Scientist: The target is a globin, and the surface this minibinder covers is a mostly helical patch, rich in nonpolar side chains, with a loop along one side.

The target sequence is: MQETLYERLGGIFAIAAIVNHFSDALITNPVVGQHSANKALADWHNNSLANLPGLKWMRTLWVASITGGPYTYVGTKPDASPLGLQNAHARFKITSEEFDAVADELLKTLKIGKVGDKEIQEVMGAFAAHKNEVIAGSKI

The starting binder is: MSEKDKIDYEEFKKLSLDELAAYLTKHFKKWVEGGDMEAKRIMFVLFPVLRLKLKNDPKLPKFNN

In silico complex, binder last:
Amino acid sequence: MQETLYERLGGIFAIAAIVNHFSDALITNPVVGQHSANKALADWHNNSLANLPGLKWMRTLWVASITGGPYTYVGTKPDASPLGLQNAHARFKITSEEFDAVADELLKTLKIGKVGDKEIQEVMGAFAAHKNEVIAGSKI
Amino acid sequence: MSEKDKIDYEEFKKLSLDELAAYLTKHFKKWVEGGDMEAKRIMFVLFPVLRLKLKNDPKLPKFNN
């Protein structure tokens, strides 16, 4: 009998806490946040923060689902993809550098939240496995 | 927050964790799939309740504000 990654992360509210901090940290991240050289990312973080609670809950449902939890994530309007983090970033033409900055913020968040090393490795591995799909829109 | 938002906030604080997760999901779905602006408002009241519960549960990851 093996606990799911969802259970090892601590369930929906532990995931929500991680996603809440991660999402807030991205707002001011110098590579992808309000001062990003990527105008779509900067514009979103300057002008679309009213939608951040929805994005946070979508991300929470996504993580809960892909880690084996009892949640499914919810369909969204066409440019707010229901497919998760990698699809949500594809329309911004995310570069490799921008992807790595997001990954670094996630890693920092998991460490601050004192997530176990094994669980961190599993989350970061799953995140990294989708890098090429996320950056495909930028052709970089 | 409006006065309506404050009243709803106090009521939503009474939700169990399972009820809160279900309510967040319900209203998120109504907002993003149906354009329901009252559901959007409710989502944005529910989210501070979520943050309060995350802050107050000693078994959850803790982050500085």

Colleague: Every structure and outcome here comes from a predictive model, and none from a measurement. The binder's second helix lies across target F13 and W57 and reaches V74 in the target's loop. Its third helix also meets F13 and W57, along with target P53 and K56, while its tail places F63 among target residues that include A17, H21 and I112.

Scientist: Start with A21V/M43F. Binder A21, in the second helix, rests on target F13 and W57, and M43, in the third, only grazes target P53, G54 and W57. Does the pair compromise recognition of the target?

Colleague: No, predicted recognition improves greatly, and this mutant becomes the running best. V21 adds target I12 and Y71, and F43 settles against the residues that methionine grazed. Binder V32 also gains target V74, while binder T25 loses its hydrogen bond to W57. A broad, rigid ring may cover that surface better than a flexible methionine, but this mutant alone cannot separate the two mutations.

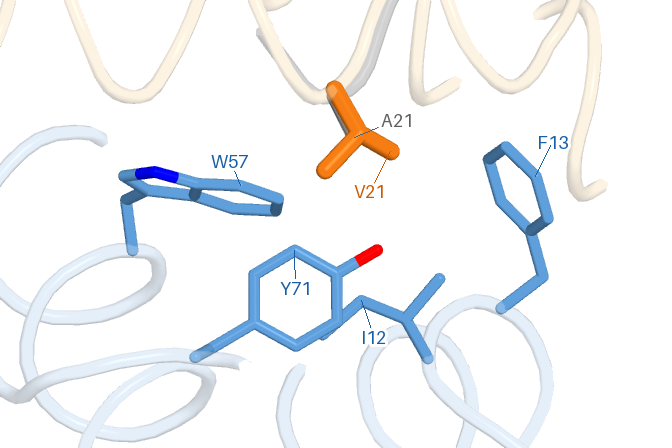
A21V with target I12, F13, W57 and Y71, showing the old side chain in gray, the new one in orange and the target's residues in blue. Dashes in these pictures mark polar contacts in a single prediction; the description keeps to bonds found in a majority of the models.

Scientist: Binder K29, in the second helix, touches target V74. Does K29R make the binder stick better?

Colleague: No, predicted binding stays roughly where it was, so lysine remains. Arginine touches the same valine, and one long, positively charged side chain probably serves much like the other there.

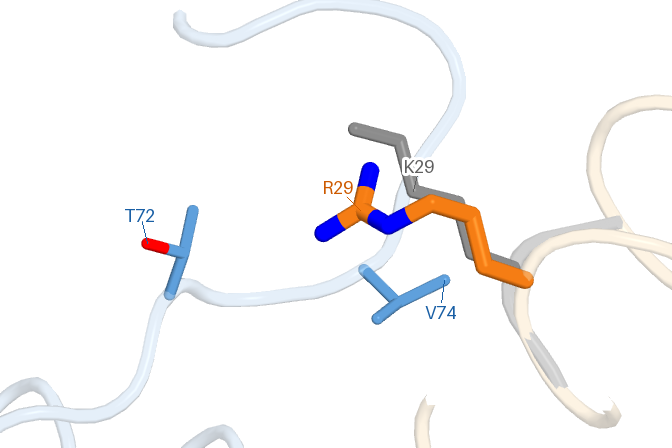
K29R beside target T72 and V74.

Scientist: In the same helix, F28 lies against target G54, W57, M58, L61 and V74. Is F28Y a gain or a loss for binding?

Colleague: Seemingly neither; the prediction is a wash, and F28 stays. Tyrosine reaches the same residues, which suggests that the shared ring does the work and the hydroxyl is merely tolerated.

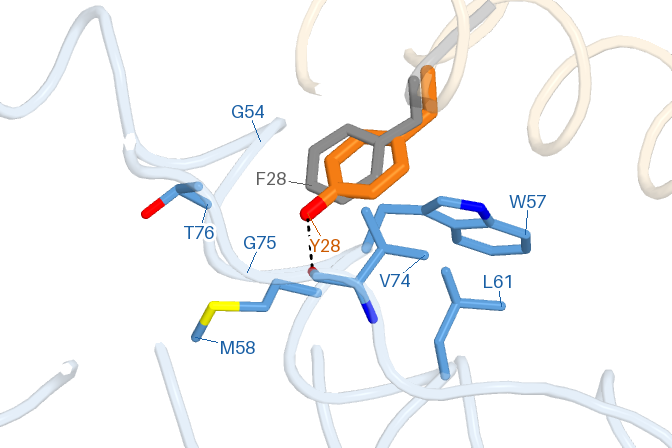
F28Y among target G54, W57, M58, L61 and V74.

Scientist: Binder L54, in the third helix, covers target F13, A16 and A17. Does L54A favour or disfavour binding?

Colleague: It strongly disfavours binding in the model, and leucine is kept. The mutant cannot be placed reliably on the target, so its contacts are unknown. Alanine's lone methyl group probably falls short of a nonpolar patch that leucine covers.

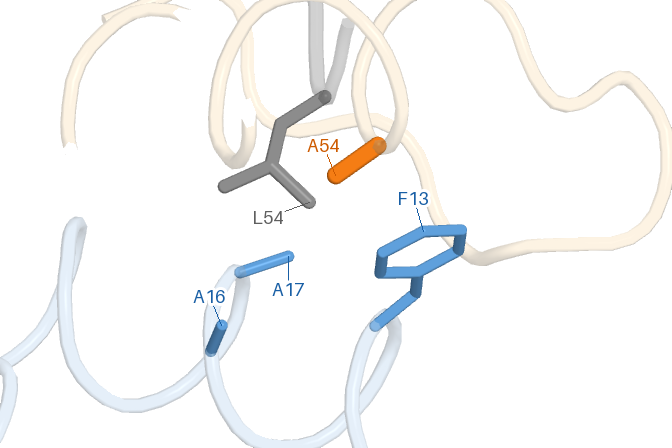
L54A with target F13, A16 and A17.

Scientist: Also in the third helix, F44 touches target P53, and F47 touches target P53 and K56. Is F44R/F47L expected to increase affinity?

Colleague: No; a large decrease is expected, and neither mutation is carried forward. No dependable arrangement of the complex emerges. Aromatic rings sit well against proline, and this mutant removes two while adding positive charge in the neighbourhood of target K56. Either mutation, or both, could be responsible.

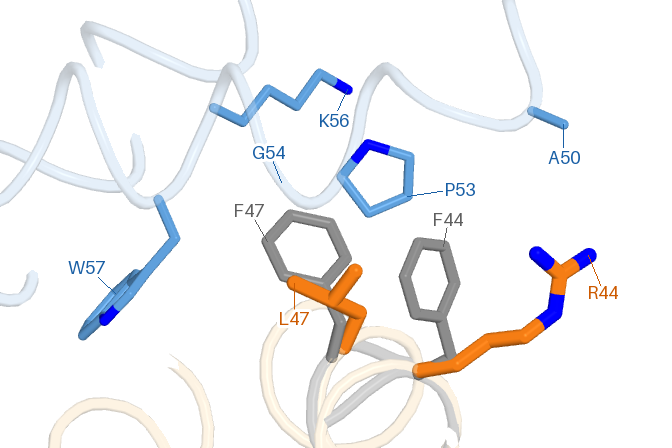
F44R/F47L with target A50, P53, G54, K56 and W57.

Scientist: In the binder's tail, F63 nestles among target A17, H21, T109, I112 and G113. Gain, loss or no change from F63L?

Colleague: No real change is predicted, so F63 stays. Leucine keeps target A17, I112 and G113, gives up H21 and T109, and picks up I18. A sizeable nonpolar side chain seems to suffice here, even without a ring.

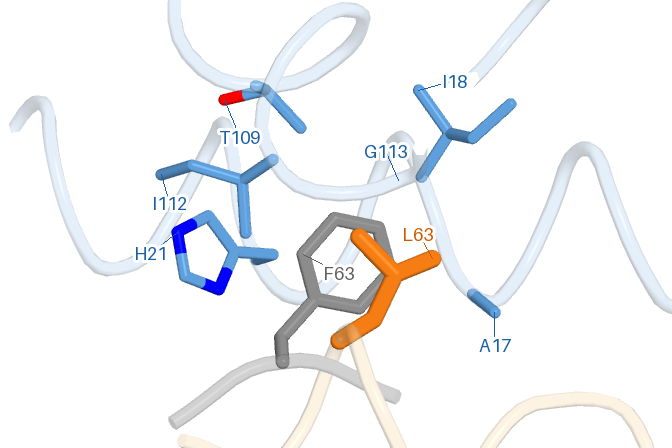
F63L among target A17, I18, H21, T109, I112 and G113.

Scientist: Return to binder F28, which spans target G54, W57, M58, L61 and V74. Does F28H compromise recognition?

Colleague: Yes, modelled recognition is compromised, and the running best stands. Histidine retains only target W57, and binder V32 loses target V74. Its smaller, more polar ring probably suits this greasy surface less well than the six-membered ring of phenylalanine or tyrosine.

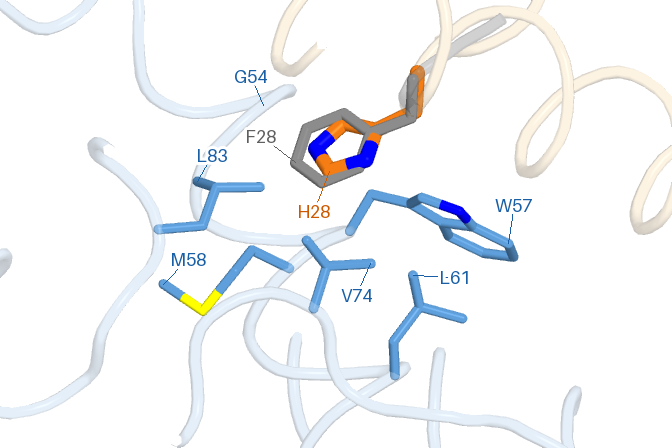
F28H with target G54, W57, M58, L61 and V74.

Scientist: In the running best, tail residue P61 touches target G113. Does P61V make the binder stick better?

Colleague: No, computed binding is about the same, and proline is retained. Valine finds no consistent partner on the target, and binder F63 loses target T109. Those particular contacts apparently contribute little.

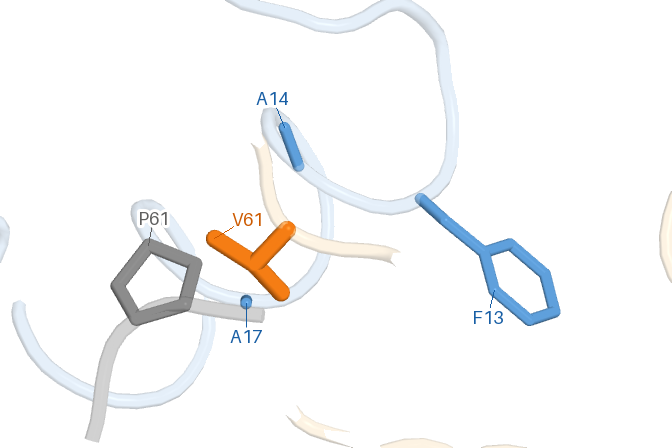
P61V near target F13, A14 and A17.

Scientist: Binder T25, in the second helix, now only brushes target W57 and L61. Is T25V a gain or a loss?

Colleague: Seemingly a gain in predicted binding, and it joins the running best. V25 rests against Y71 in the target's loop, although binder V21 loses target W57. Valine has nearly threonine's shape, with a methyl in place of the hydroxyl. That hydroxyl no longer has its hydrogen bond to W57, so a nonpolar group plausibly fits the surroundings better.

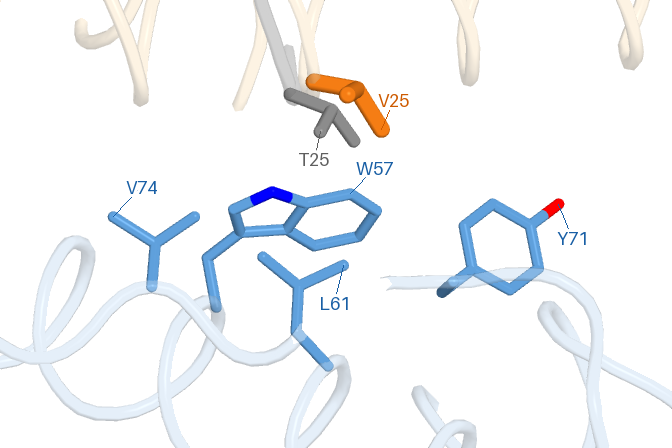
T25V with target W57, L61, Y71 and V74.

Scientist: Binder L24, in the second helix, leans on target W57, and F63 in the tail meets target A17, I18, H21, T109, I112 and G113. Does L24F/F63Y favour or disfavour binding?

Colleague: It is predicted to disfavour binding heavily, and both mutations are dropped. The model gives no trustworthy placement from which to read contacts. Both side chains grow, so crowding at either site is possible, as is a cost for burying the tyrosine hydroxyl, but the two mutations cannot be judged separately.

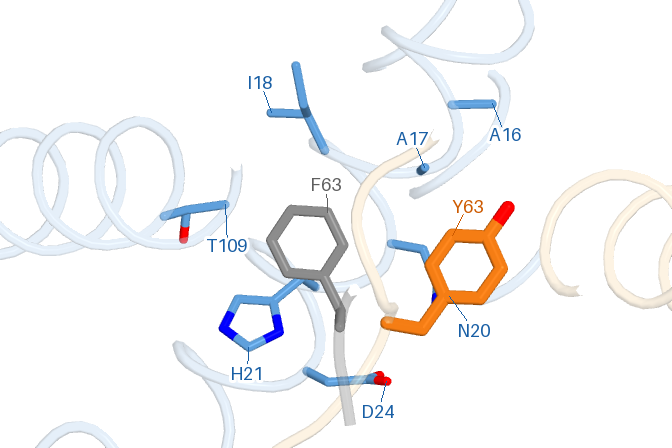
F63Y with target A17, I18, H21 and T109.

Scientist: Binder K53, in the third helix, makes no lasting contact with the target. Is K53V expected to increase affinity?

Colleague: No; a steep decrease is expected, so lysine stays. The binder's position becomes uncertain, and interface contacts do not explain why. Valine branches close to the backbone and suits helices less well than lysine, so the binder's own fold may suffer. The lost charge could matter too.

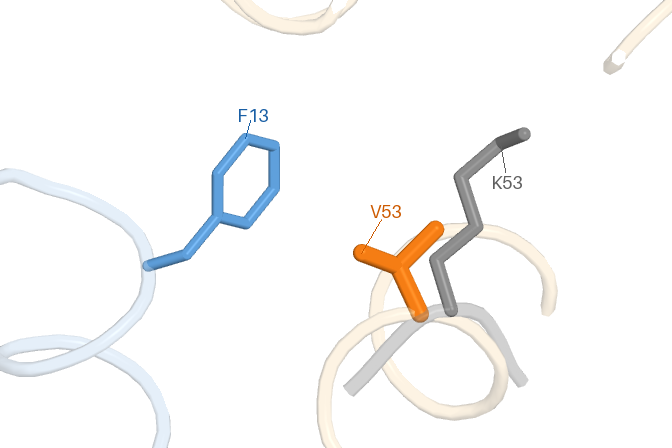
K53V with target F13.

Scientist: Binder V21 currently touches target I12, F13 and Y71. Gain, loss or no change from V21A, which restores the starting residue?

Colleague: A predicted gain, and alanine goes into the running best. A21 touches only target F13, which binder L20 now reaches as well. In the tail, P61 loses target G113 and N65 loses target H21. The smaller side chain may let the helix settle better over F13, despite the contacts given up. This also points to M43F as the likely source of the gain from A21V/M43F, with the caveat that V25 is now present.

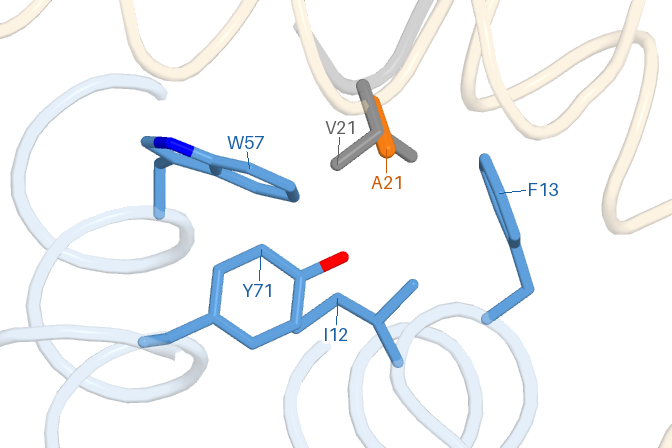
V21A with target I12, F13, W57 and Y71.

Scientist: Binder F28 still covers target G54, W57, M58, L61 and V74. Does F28V compromise recognition?

Colleague: Yes, predicted recognition is severely compromised, and F28 is kept. Valine reaches only target W57 and V74. Binder V25 gains target W57 and binder P61 gains target A17, without making up the difference. Taken with tyrosine and histidine, this suggests that the position needs both the reach of a large ring and a mostly nonpolar face.

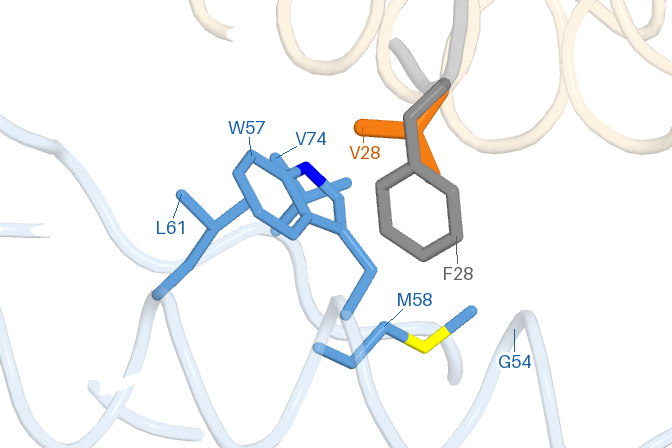
F28V among target G54, W57, M58, L61 and V74.

Scientist: In the third helix, F47 lies on target P53 and K56, and L50 on target F13 and W57. Does F47W/L50F make the binder stick better?

Colleague: No, it makes modelled binding worse, and the running best is unchanged. W47 adds target W57 and F50 adds target A16. Binder V25 also gains W57, and binder R51 forms a hydrogen bond to target N20. However, binder L20 loses target F13 and binder L54 loses target A17. The extra bulk may shift neighbouring side chains out of place, though it is unclear which mutation matters.

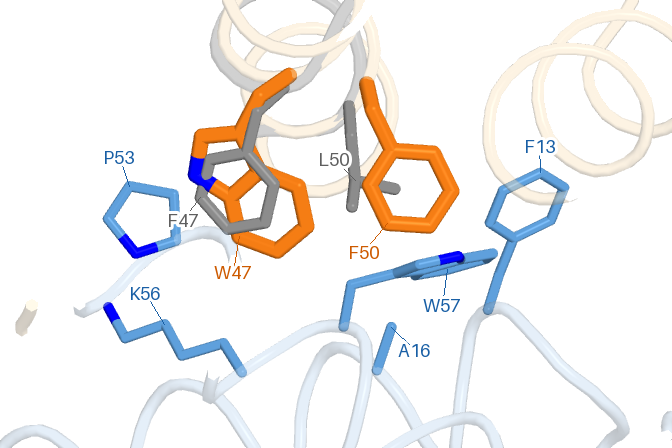
F47W/L50F with target F13, A16, P53, K56 and W57.

Scientist: Binder R51, in the third helix, sits near target K56, and both are positively charged. Is R51L a gain or a loss for binding?

Colleague: Seemingly a gain, going by the prediction, and this mutant becomes the running best. Leucine only skims target N20, so new packing is an unlikely explanation. More plausibly, it relieves the repulsion between like charges while remaining comfortable in a helix.

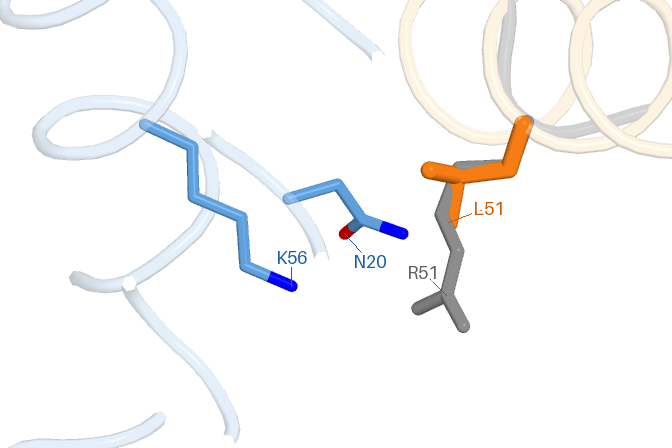
R51L beside target N20 and K56.

Scientist: With L51 in place, binder K53 still has no regular partner on the target. Does K53V favour or disfavour binding in this setting?

Colleague: It again sharply disfavours predicted binding and is set aside. As before, the model cannot settle on a bound arrangement, and the contacts offer no explanation. The repeat is consistent with lysine serving the binder's own structure, whichever of the two residues occupies position 51.

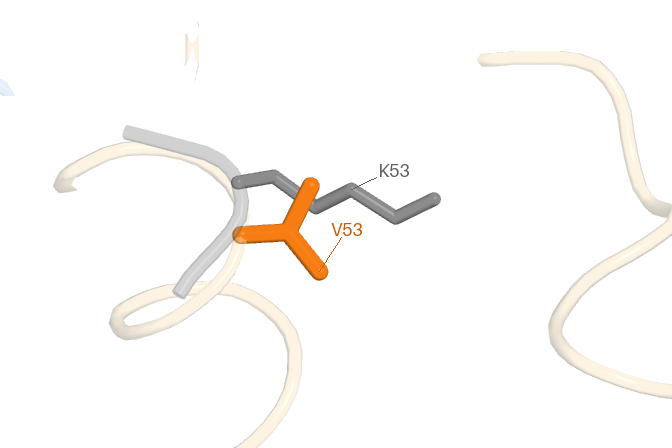
K53V in close-up, with no target residue near enough to be drawn.

Scientist: Binder E33, in the second helix, makes only glancing contact with target V74. Is E33Q expected to increase affinity?

Colleague: No; essentially no change is expected, and glutamate stays. Glutamine rests against V74, and binder V25 gains target W57, but neither brings a clear benefit. The negative charge here seems to matter little.

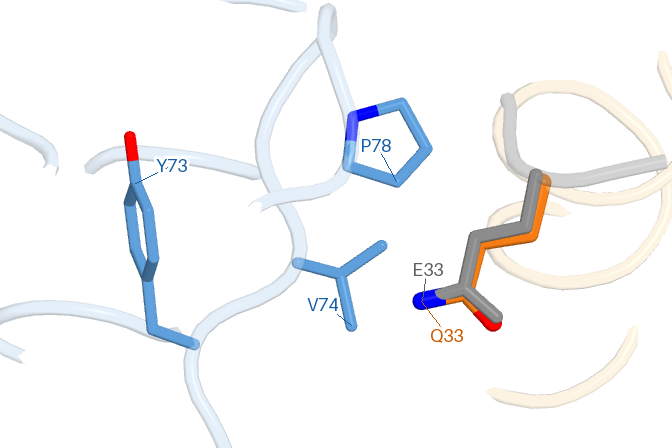
E33Q near target Y73, V74 and P78.

Scientist: Binder W31, also in the second helix, lies over target G54. Gain, loss or no change from W31Q?

Colleague: A large predicted loss, so tryptophan remains. The mutant's placement is too uncertain to describe contacts. Glycine has no side chain and leaves a stretch of backbone open to a broad, flat ring, which a smaller, polar glutamine probably cannot replace. Tryptophan may also support the binder's own packing.

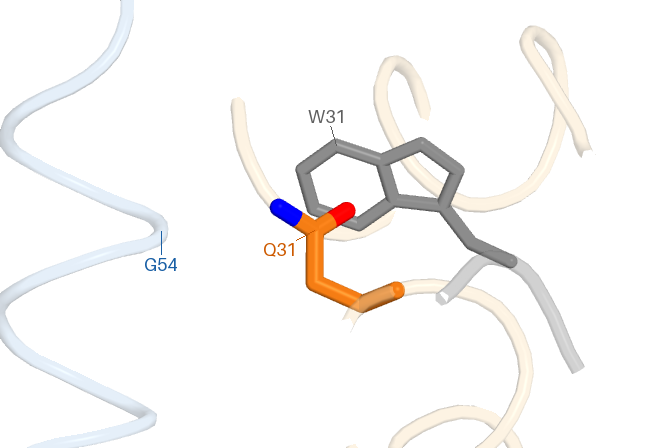
W31Q with target G54.

Scientist: Which design comes out best overall?

Colleague: The one that carries T25V/M43F/R51L, with alanine at position 21 as in the start. It ranks far above the starting binder, and its interface is predicted with confidence.

Its sequence is: MSEKDKIDYEEFKKLSLDELAAYLVKHFKKWVEGGDMEAKRIFFVLFPVLLLKLKNDPKLPKFNN

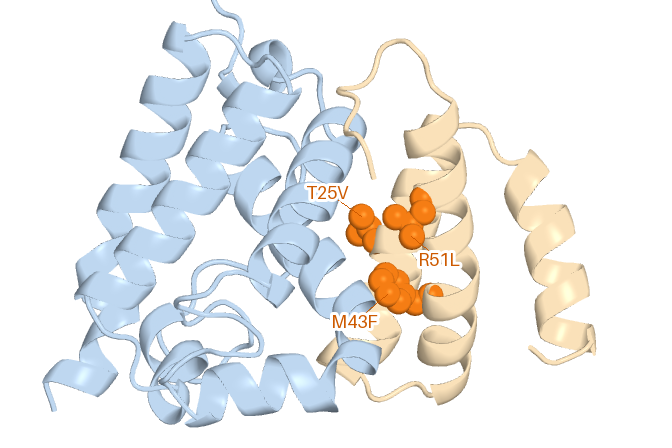
The whole final complex, with the target in pale blue, the binder in pale orange and the side chains that differ from the start as orange spheres.

Scientist: What does this target want from a binder?

Colleague: The predictions favour broad nonpolar cover over two neighbouring patches. Around target P53, G54 and W57, they favour aromatic rings: phenylalanine or tyrosine at binder position 28, tryptophan at 31 and, by inference, phenylalanine at 43. Around target F13, A16 and A17, they favour leucine's reach at binder position 54 and a small alanine at 21. Valine suits position 25, next to target Y71, and an uncharged leucine beats arginine at 51, near target K56. Binder L24, F44, F47 and L50 also line the interface and are reasonable to keep, though the evidence for each comes only from paired mutations.

There is latitude at binder positions 29, 33 and 61, and leucine can stand in at 63. The predictions argue against shrinking the side chains at 28, 31 or 54, enlarging 24 with 63 or 47 with 50, and putting positive charge beside target K56. They also argue against valine at binder position 53, even though the lysine there makes no lasting contact with the target.